Q: The target is an ABM domain-containing protein: MVVLQIEHKVQNFDSWKKAFENDPIDRKKSGVRSYRIYRPGDDPNYVIIDLEFENLETAQNALSALRNLWTKVEGTVMFNPQIRILDLVETKVY

The starting binder is a nanobody, numbered sequentially along its chain: QVQLVESGGGLVQPGGSLRLSCAASGFRIAYYDMTWVRQAPGKGPEWIATIYMEGKTKYADSTKGRFTISRDNAKNTLYLQMTSLKPEDTALYYCARGGRGYKSGGNYEYRGPGTQVTVSS

This is the structural model for those sequences.
Amino acid sequence: MVVLQIEHKVQNFDSWKKAFENDPIDRKKSGVRSYRIYRPGDDPNYVIIDLEFENLETAQNALSALRNLWTKVEGTVMFNPQIRILDLVETKVY
Amino acid sequence: QVQLVESGGGLVQPGGSLRLSCAASGFRIAYYDMTWVRQAPGKGPEWIATIYMEGKTKYADSTKGRFTISRDNAKNTLYLQMTSLKPEDTALYYCARGGRGYKSGGNYEYRGPGTQVTVSS
């Protein structure tokens, strides 16, 4: 399991969330198995998004689509996305 | 610890070819954008090419069609194939690990010491 972690500023969370929900890359078809969206408690105009994938290759293919999308939308609803690929080492629920 | 070590530089005649290598250790290059940069004497650093973590490539106009960036993730090694070399390509060439920004940026967390390329008759 690999997580593509993305974080960036938004101009308005509700506008950004609507754009995210329109799903322009087709997340399911792109191999996203689940996602989580976080807002820092001290910054309502910032988001952190974890996209979960089966493997590195699937995450890389989705990232290619995301980079293309970002050339069109950066500077409007969202600004300067930062990216990291994470290996999921452990999940535990108590 | 993160290390990048370049090799393959040398003296070459105009019109010649060289293949530069960058051996990476302490991290997996497949998880990062990787970049070649050059610096000629008395000039600032010049971005040459980036291979993004997803495998897409981008090139500076100054080397259009002459240089090719590639990687071997299994060997954890980055390459720059240079052809049709010109005297103005004379520089120290180094590889760098990109920061986290989605665009190619000038923010390089780590770089190697570089390998000298000299194009002269």

A: All structures here are modelled, so every effect on binding is a prediction rather than a measurement.

Q: The first variant is A30Y+Y31I+E54T. In CDR1, A30 grazes target L56 and Q60, while Y31 rests against target L56, I85 and D87, hydrogen bonding to D87. In CDR2, E54 touches target Q60, L63 and S64 and forms a salt bridge with R67. Is predicted binding better?

A: No, far worse, so the starting design remains the template. No reliable pose emerges. Losing an aromatic ring and a salt bridge could both hurt, but the edits cannot be judged separately.

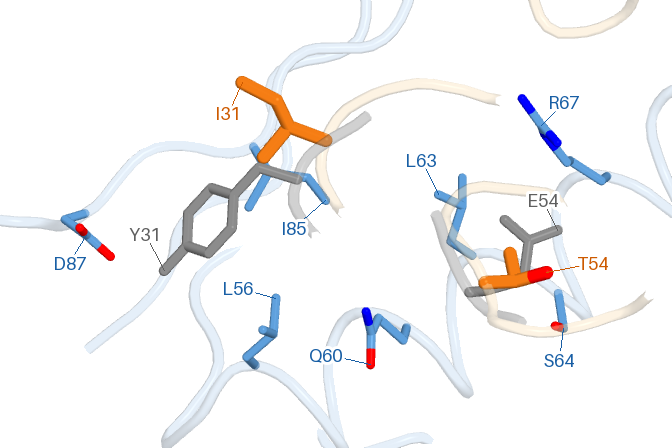
E54T and Y31I near target L56, Q60, R67, I85 and D87, with old side chains gray, new ones orange and target residues blue. These views use one predicted model apiece and draw its polar contacts as dashes; only those that persist from model to model count as bonds in the text.

Q: Y31R alone replaces the ring beside target L56, I85 and D87 with a positive side chain. Is this variant predicted to bind worse than the template?

A: Yes, far worse, with no dependable placement. Arginine could in principle pair with target D87, but it probably covers the hydrophobic L56 and I85 poorly.

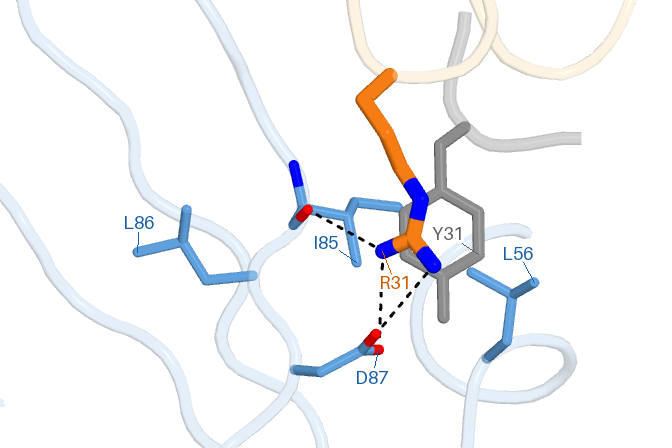
Y31R beside target L56, I85, L86 and D87.

Q: Y31K+Y52W+R100Y changes that same tyrosine, along with Y52, which leans on target R67, and R100 in CDR3. R100 pairs with target E7, touches Q82, I83 and R84, and bonds backbone to backbone with I83. Does this likely improve, impair or maintain binding?

A: It likely impairs it severely. The binder shifts: K31 only brushes target I83 and R84, W52 stays against R67, and Y100 moves over to target R67, W70, E74, N80 and P81. Binder R28 loses its salt bridge to target D87. Two anchors may have been removed at once.

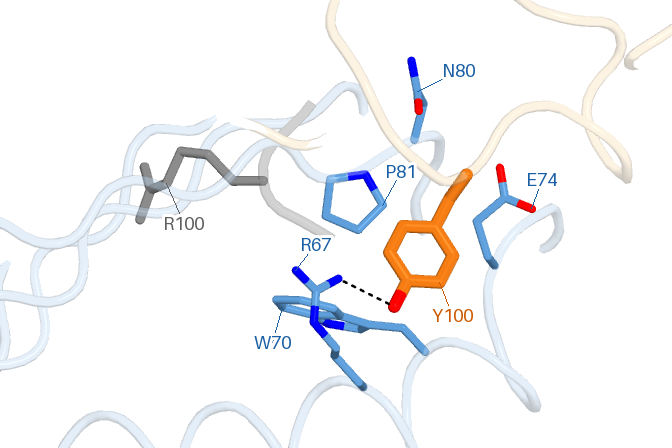
R100Y near target R67, W70, E74, N80 and P81, with the old binder laid onto the new pose.

Q: Assume only R100F is introduced, removing the charge that meets target E7. Is binding predicted to drop?

A: Yes, it is predicted to drop. F100 finds no lasting contact and the pose shifts. Binder A30 gains a backbone hydrogen bond to target Q60, but binder Y102 loses its hold on target R67, W70 and E74. The arginine seems to help position its loop.

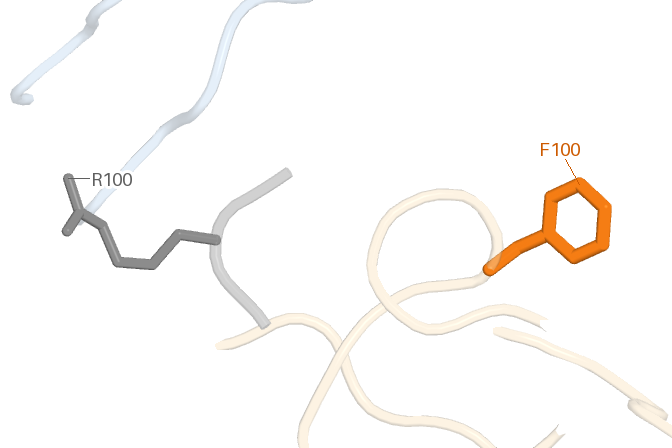
R100F, with the old binder laid onto the new pose and no target residue close enough to draw.

Q: In Y52R+Y102W, Y52 adjoins target R67, while Y102 in CDR3 sits against target W70, E74 and P81, with backbone hydrogen bonds to R67 and P81. Tell me whether predicted binding is better or worse than the template's.

A: Better, and this becomes the template. W102 keeps those contacts and also reaches target T71 and N80. R52 lies against target R67 despite their like charges, and binder E54 loses touch with target L63. The larger ring plausibly fills this patch better, though neither edit is isolated.

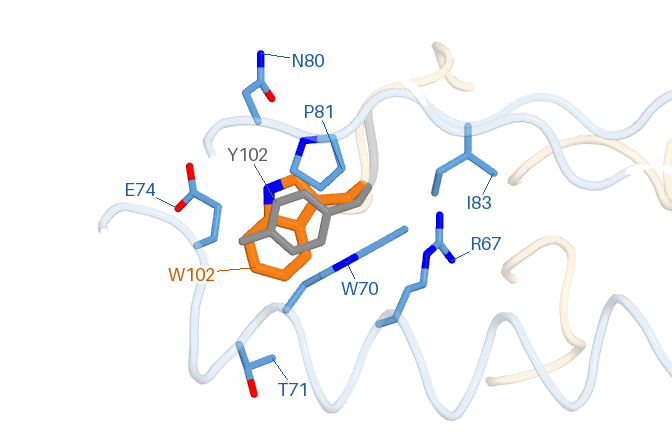
Y102W among target R67, W70, T71, E74, N80 and P81.

Q: Imagine this template differing only by Y31R, where the tyrosine still meets target L56, I85 and D87. How would its affinity compare?

A: Predicted affinity is far lower, again without a trustworthy pose. The edits at binder positions 52 and 102 apparently cannot compensate for putting arginine here.

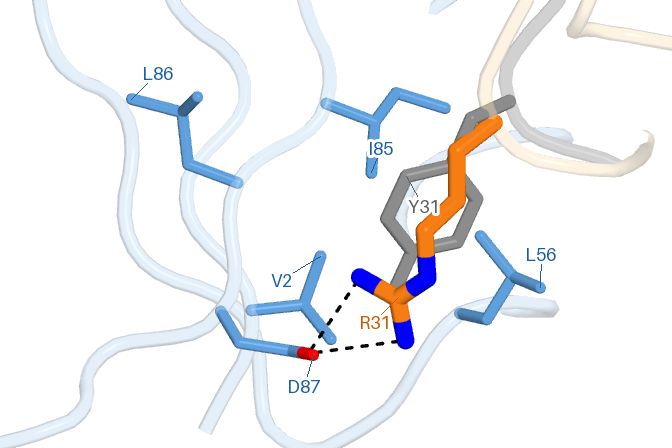
Y31R near target V2, L56, I85 and D87.

Q: R52W+W102E replaces the arginine beside target R67 and the tryptophan in the patch around target W70 and P81. Is the binder expected to bind better?

A: No, worse. W52 still touches target R67, but E102 makes no stable contact, and binder R100 loses its backbone bond to target I83. New contacts from binder A30 and E54 to target Q60 and L63 do not appear to compensate. Glutamate lacks a broad ring and may be repelled by target E74.

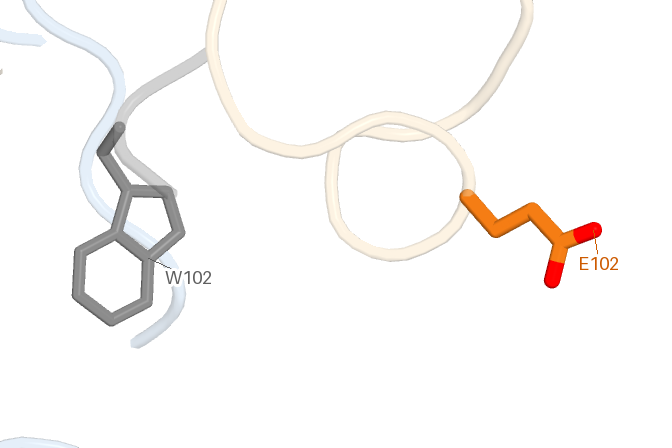
W102E, with the old binder overlaid on the new pose and no target residue near enough to show.

Q: A30E+Y31V+R52D alters the alanine skimming target L56, Q60 and I85, the tyrosine bonded to target D87, and the arginine next to target R67. Is this variant predicted to bind worse?

A: Yes, far worse, and it has no convincing pose. D52 might complement target R67, but valine loses the tyrosine's reach and hydroxyl, and E30 brings charge near hydrophobic residues. Any of the three could contribute.

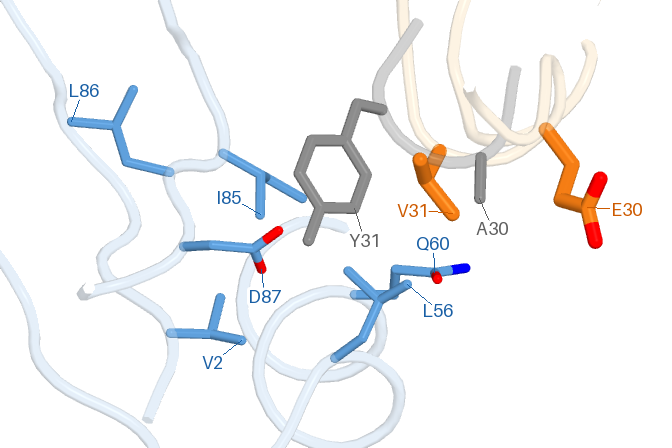
Y31V and A30E near target L56, Q60, I85 and D87.

Q: M53 in CDR2 contacts target L63, I83 and I85 and makes a backbone hydrogen bond to Q60. Estimate whether M53I improves, impairs or maintains binding.

A: It likely improves it, and M53I joins the template. I53 keeps the bond to target Q60 and the contact with L63, but gains no new partner, so contacts do not explain the result. A stiffer hydrophobic side chain may cost less to hold in place.

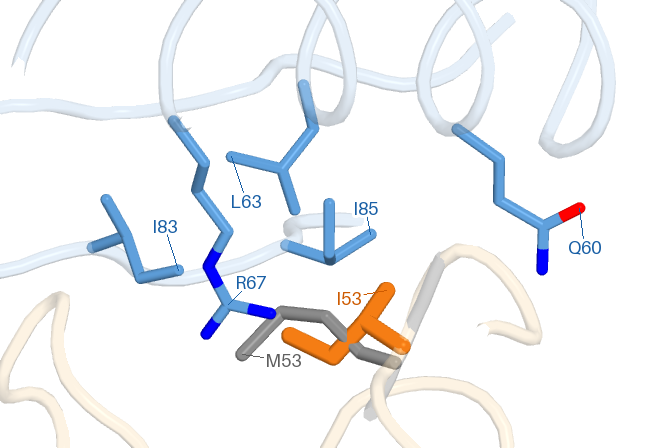
M53I beside target Q60, L63, I83 and I85.

Q: Assume Y31R+I53V is introduced, changing the tyrosine at target L56, I85 and D87 and shortening the side chain against target L63. Is binding predicted to drop?

A: Yes, it is predicted to drop sharply, leaving no reliable pose. Y31R is damaging by itself in earlier templates, so this says little about valine.

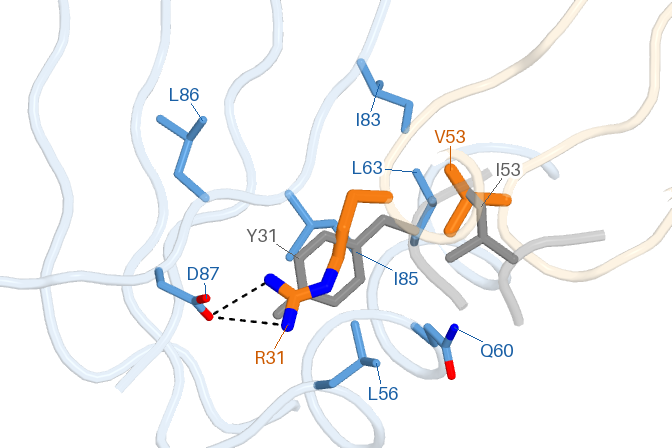
Y31R and I53V near target L56, Q60, L63, I85 and D87.

Q: R100Y+W102Y replaces the arginine held by target E7 and I83 and restores tyrosine against target W70 and P81. Does that leave predicted binding better or worse?

A: Far worse. Y100 touches only target Q82, and Y102 has no persistent contact. Since Y102 engages the target in the starting design, losing R100 may be what unsettles the loop.

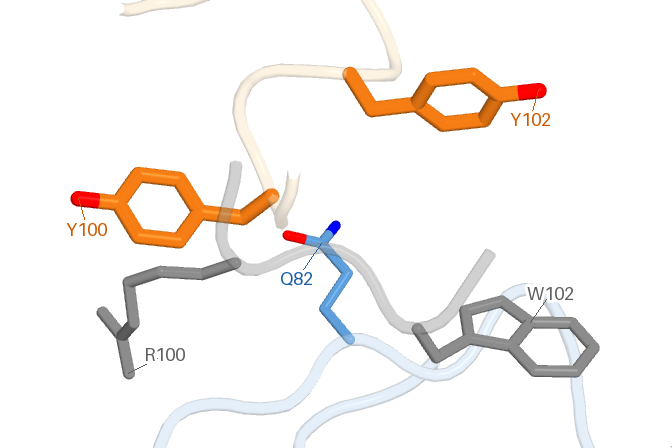
W102Y and R100Y with target Q82, the old binder laid onto the new pose.

Q: Imagine only R100S, putting a small polar residue where arginine meets target E7 and the strand from Q82 to R84. How would affinity compare?

A: Modelled affinity is lower than the template's. S100 keeps no regular contact with the target. With both serine and phenylalanine falling short, arginine's combination of reach and positive charge probably matters.

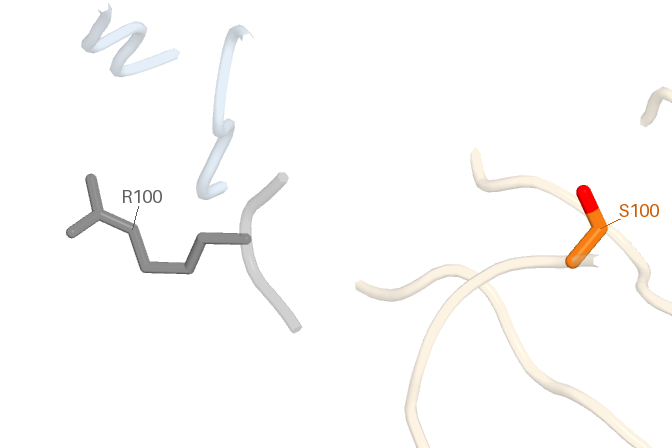
R100S, with the old binder superimposed on the new pose and no target residue close enough to draw.

Q: I53K+W102Y puts a charge where isoleucine touches target L63 and shrinks the ring against target W70, T71 and N80. Is predicted binding better?

A: No, far worse, and the binder has no well-defined placement. Lysine beside a hydrophobic patch is the likelier cause, since the starting design accommodates Y102, but the two edits are not separated.

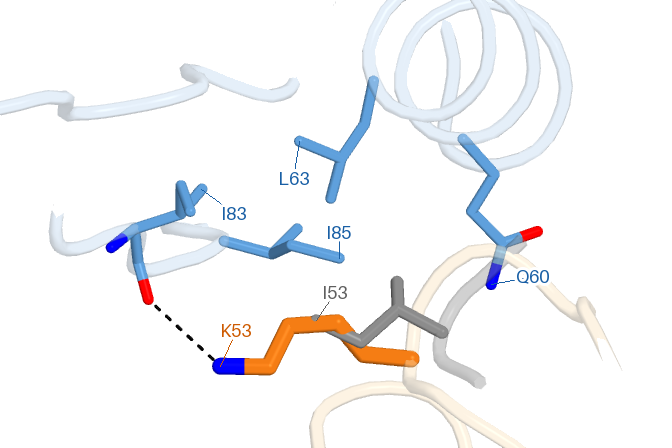
I53K near target Q60, L63, I83 and I85.

Q: K58E+G99S+E109D changes one residue in CDR2 and two in CDR3, none in sustained contact with the target. Is this variant predicted to bind worse?

A: No, it is predicted to bind better, and all three edits enter the template. The new residues make no sustained contact either, so the interface offers no explanation. Effects on loop shape or overall charge are possible, and no single edit can be credited.

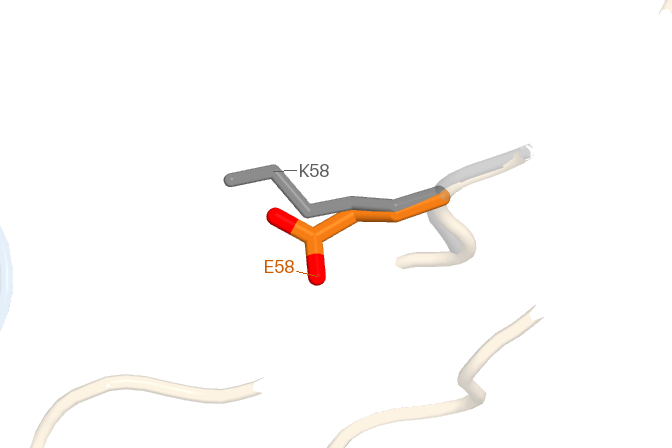
K58E, with no target residue near enough to show.

Q: In R28N+I53V+G101N, R28 in CDR1 pairs with target D87, I53 now touches target L63 and I85, and G101 in CDR3 grazes target P81 and Q82. Estimate whether binding improves, suffers or holds.

A: It likely suffers. N28 loses the salt bridge, and V53 contacts target Q60 and L63 but no longer I85. N101 adds a hydrogen bond to target N80 and a backbone one to Q82, which seemingly do not offset the losses.

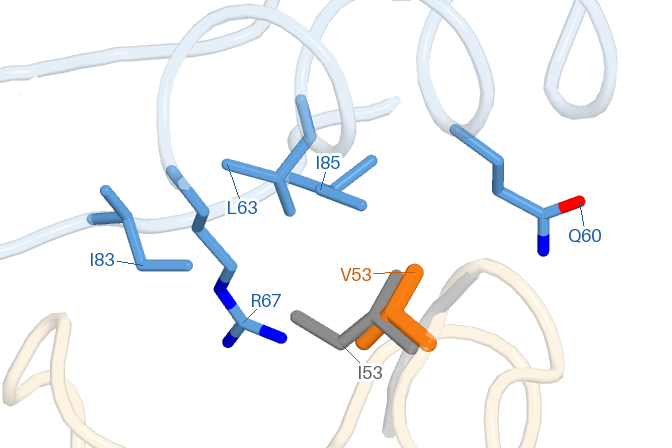
I53V beside target Q60, L63, I83 and I85.

Q: Assume R28H+Y31F+D33Y is introduced in CDR1. R28 and D33 form salt bridges with target D87 and R67 respectively, and Y31 hydrogen bonds to target D87 while covering L56 and I85. Is binding predicted to drop?

A: Yes, it is predicted to drop steeply, with no credible pose. Phenylalanine keeps the ring, but the hydroxyl and both charged partners go together. That suggests these polar links matter, without showing which matters most.

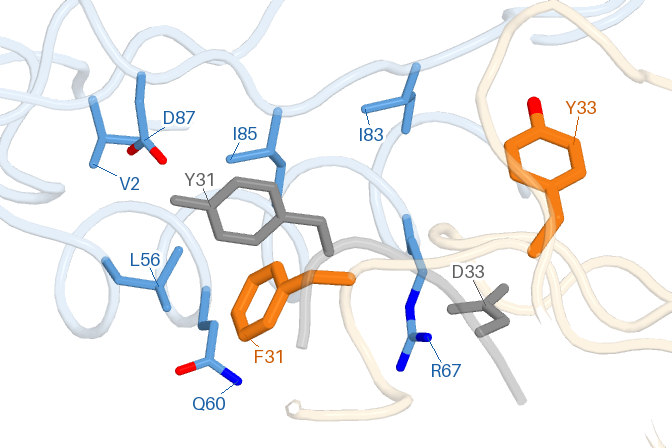
Y31F and D33Y near target L56, R67, I85 and D87.

Q: Which design comes out best overall?

A: The one carrying Y52R+M53I+K58E+G99S+Y102W+E109D. It is predicted to bind far better than the starting design, with a confidently modelled interface. Its sequence is: QVQLVESGGGLVQPGGSLRLSCAASGFRIAYYDMTWVRQAPGKGPEWIATIRIEGKTEYADSTKGRFTISRDNAKNTLYLQMTSLKPEDTALYYCARGSRGWKSGGNYDYRGPGTQVTVSS

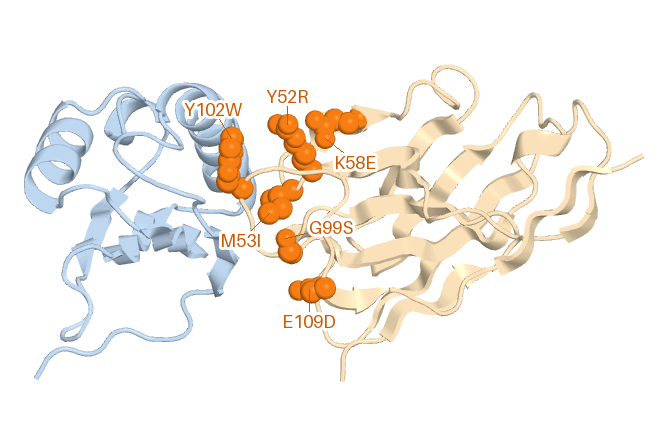
The whole final complex, with the target pale blue, the binder pale orange and side chains that differ from the start as orange spheres.

Q: What does this target want from a binder?

A: The predictions favor tyrosine at binder position 31, covering target L56 and I85 while bonding to D87, and arginine at binder position 100, pairing with target E7 while its backbone bonds to I83. They prefer isoleucine to methionine at binder position 53, against target L63. They also favor a broad aromatic ring at binder position 102, by target W70 and P81, although tryptophan's advantage appears only together with binder R52.

Around these, the favored design keeps salt bridges from binder R28 to target D87 and from binder D33 and E54 to target R67. Binder E58, S99 and D109 are favored as a group, for unclear reasons.

The predictions argue most directly against arginine at binder position 31 and phenylalanine or serine at 100. Less directly, through combined edits, they discourage other replacements at 31, lysine at 53, glutamate at 102 and giving up the surrounding salt bridges.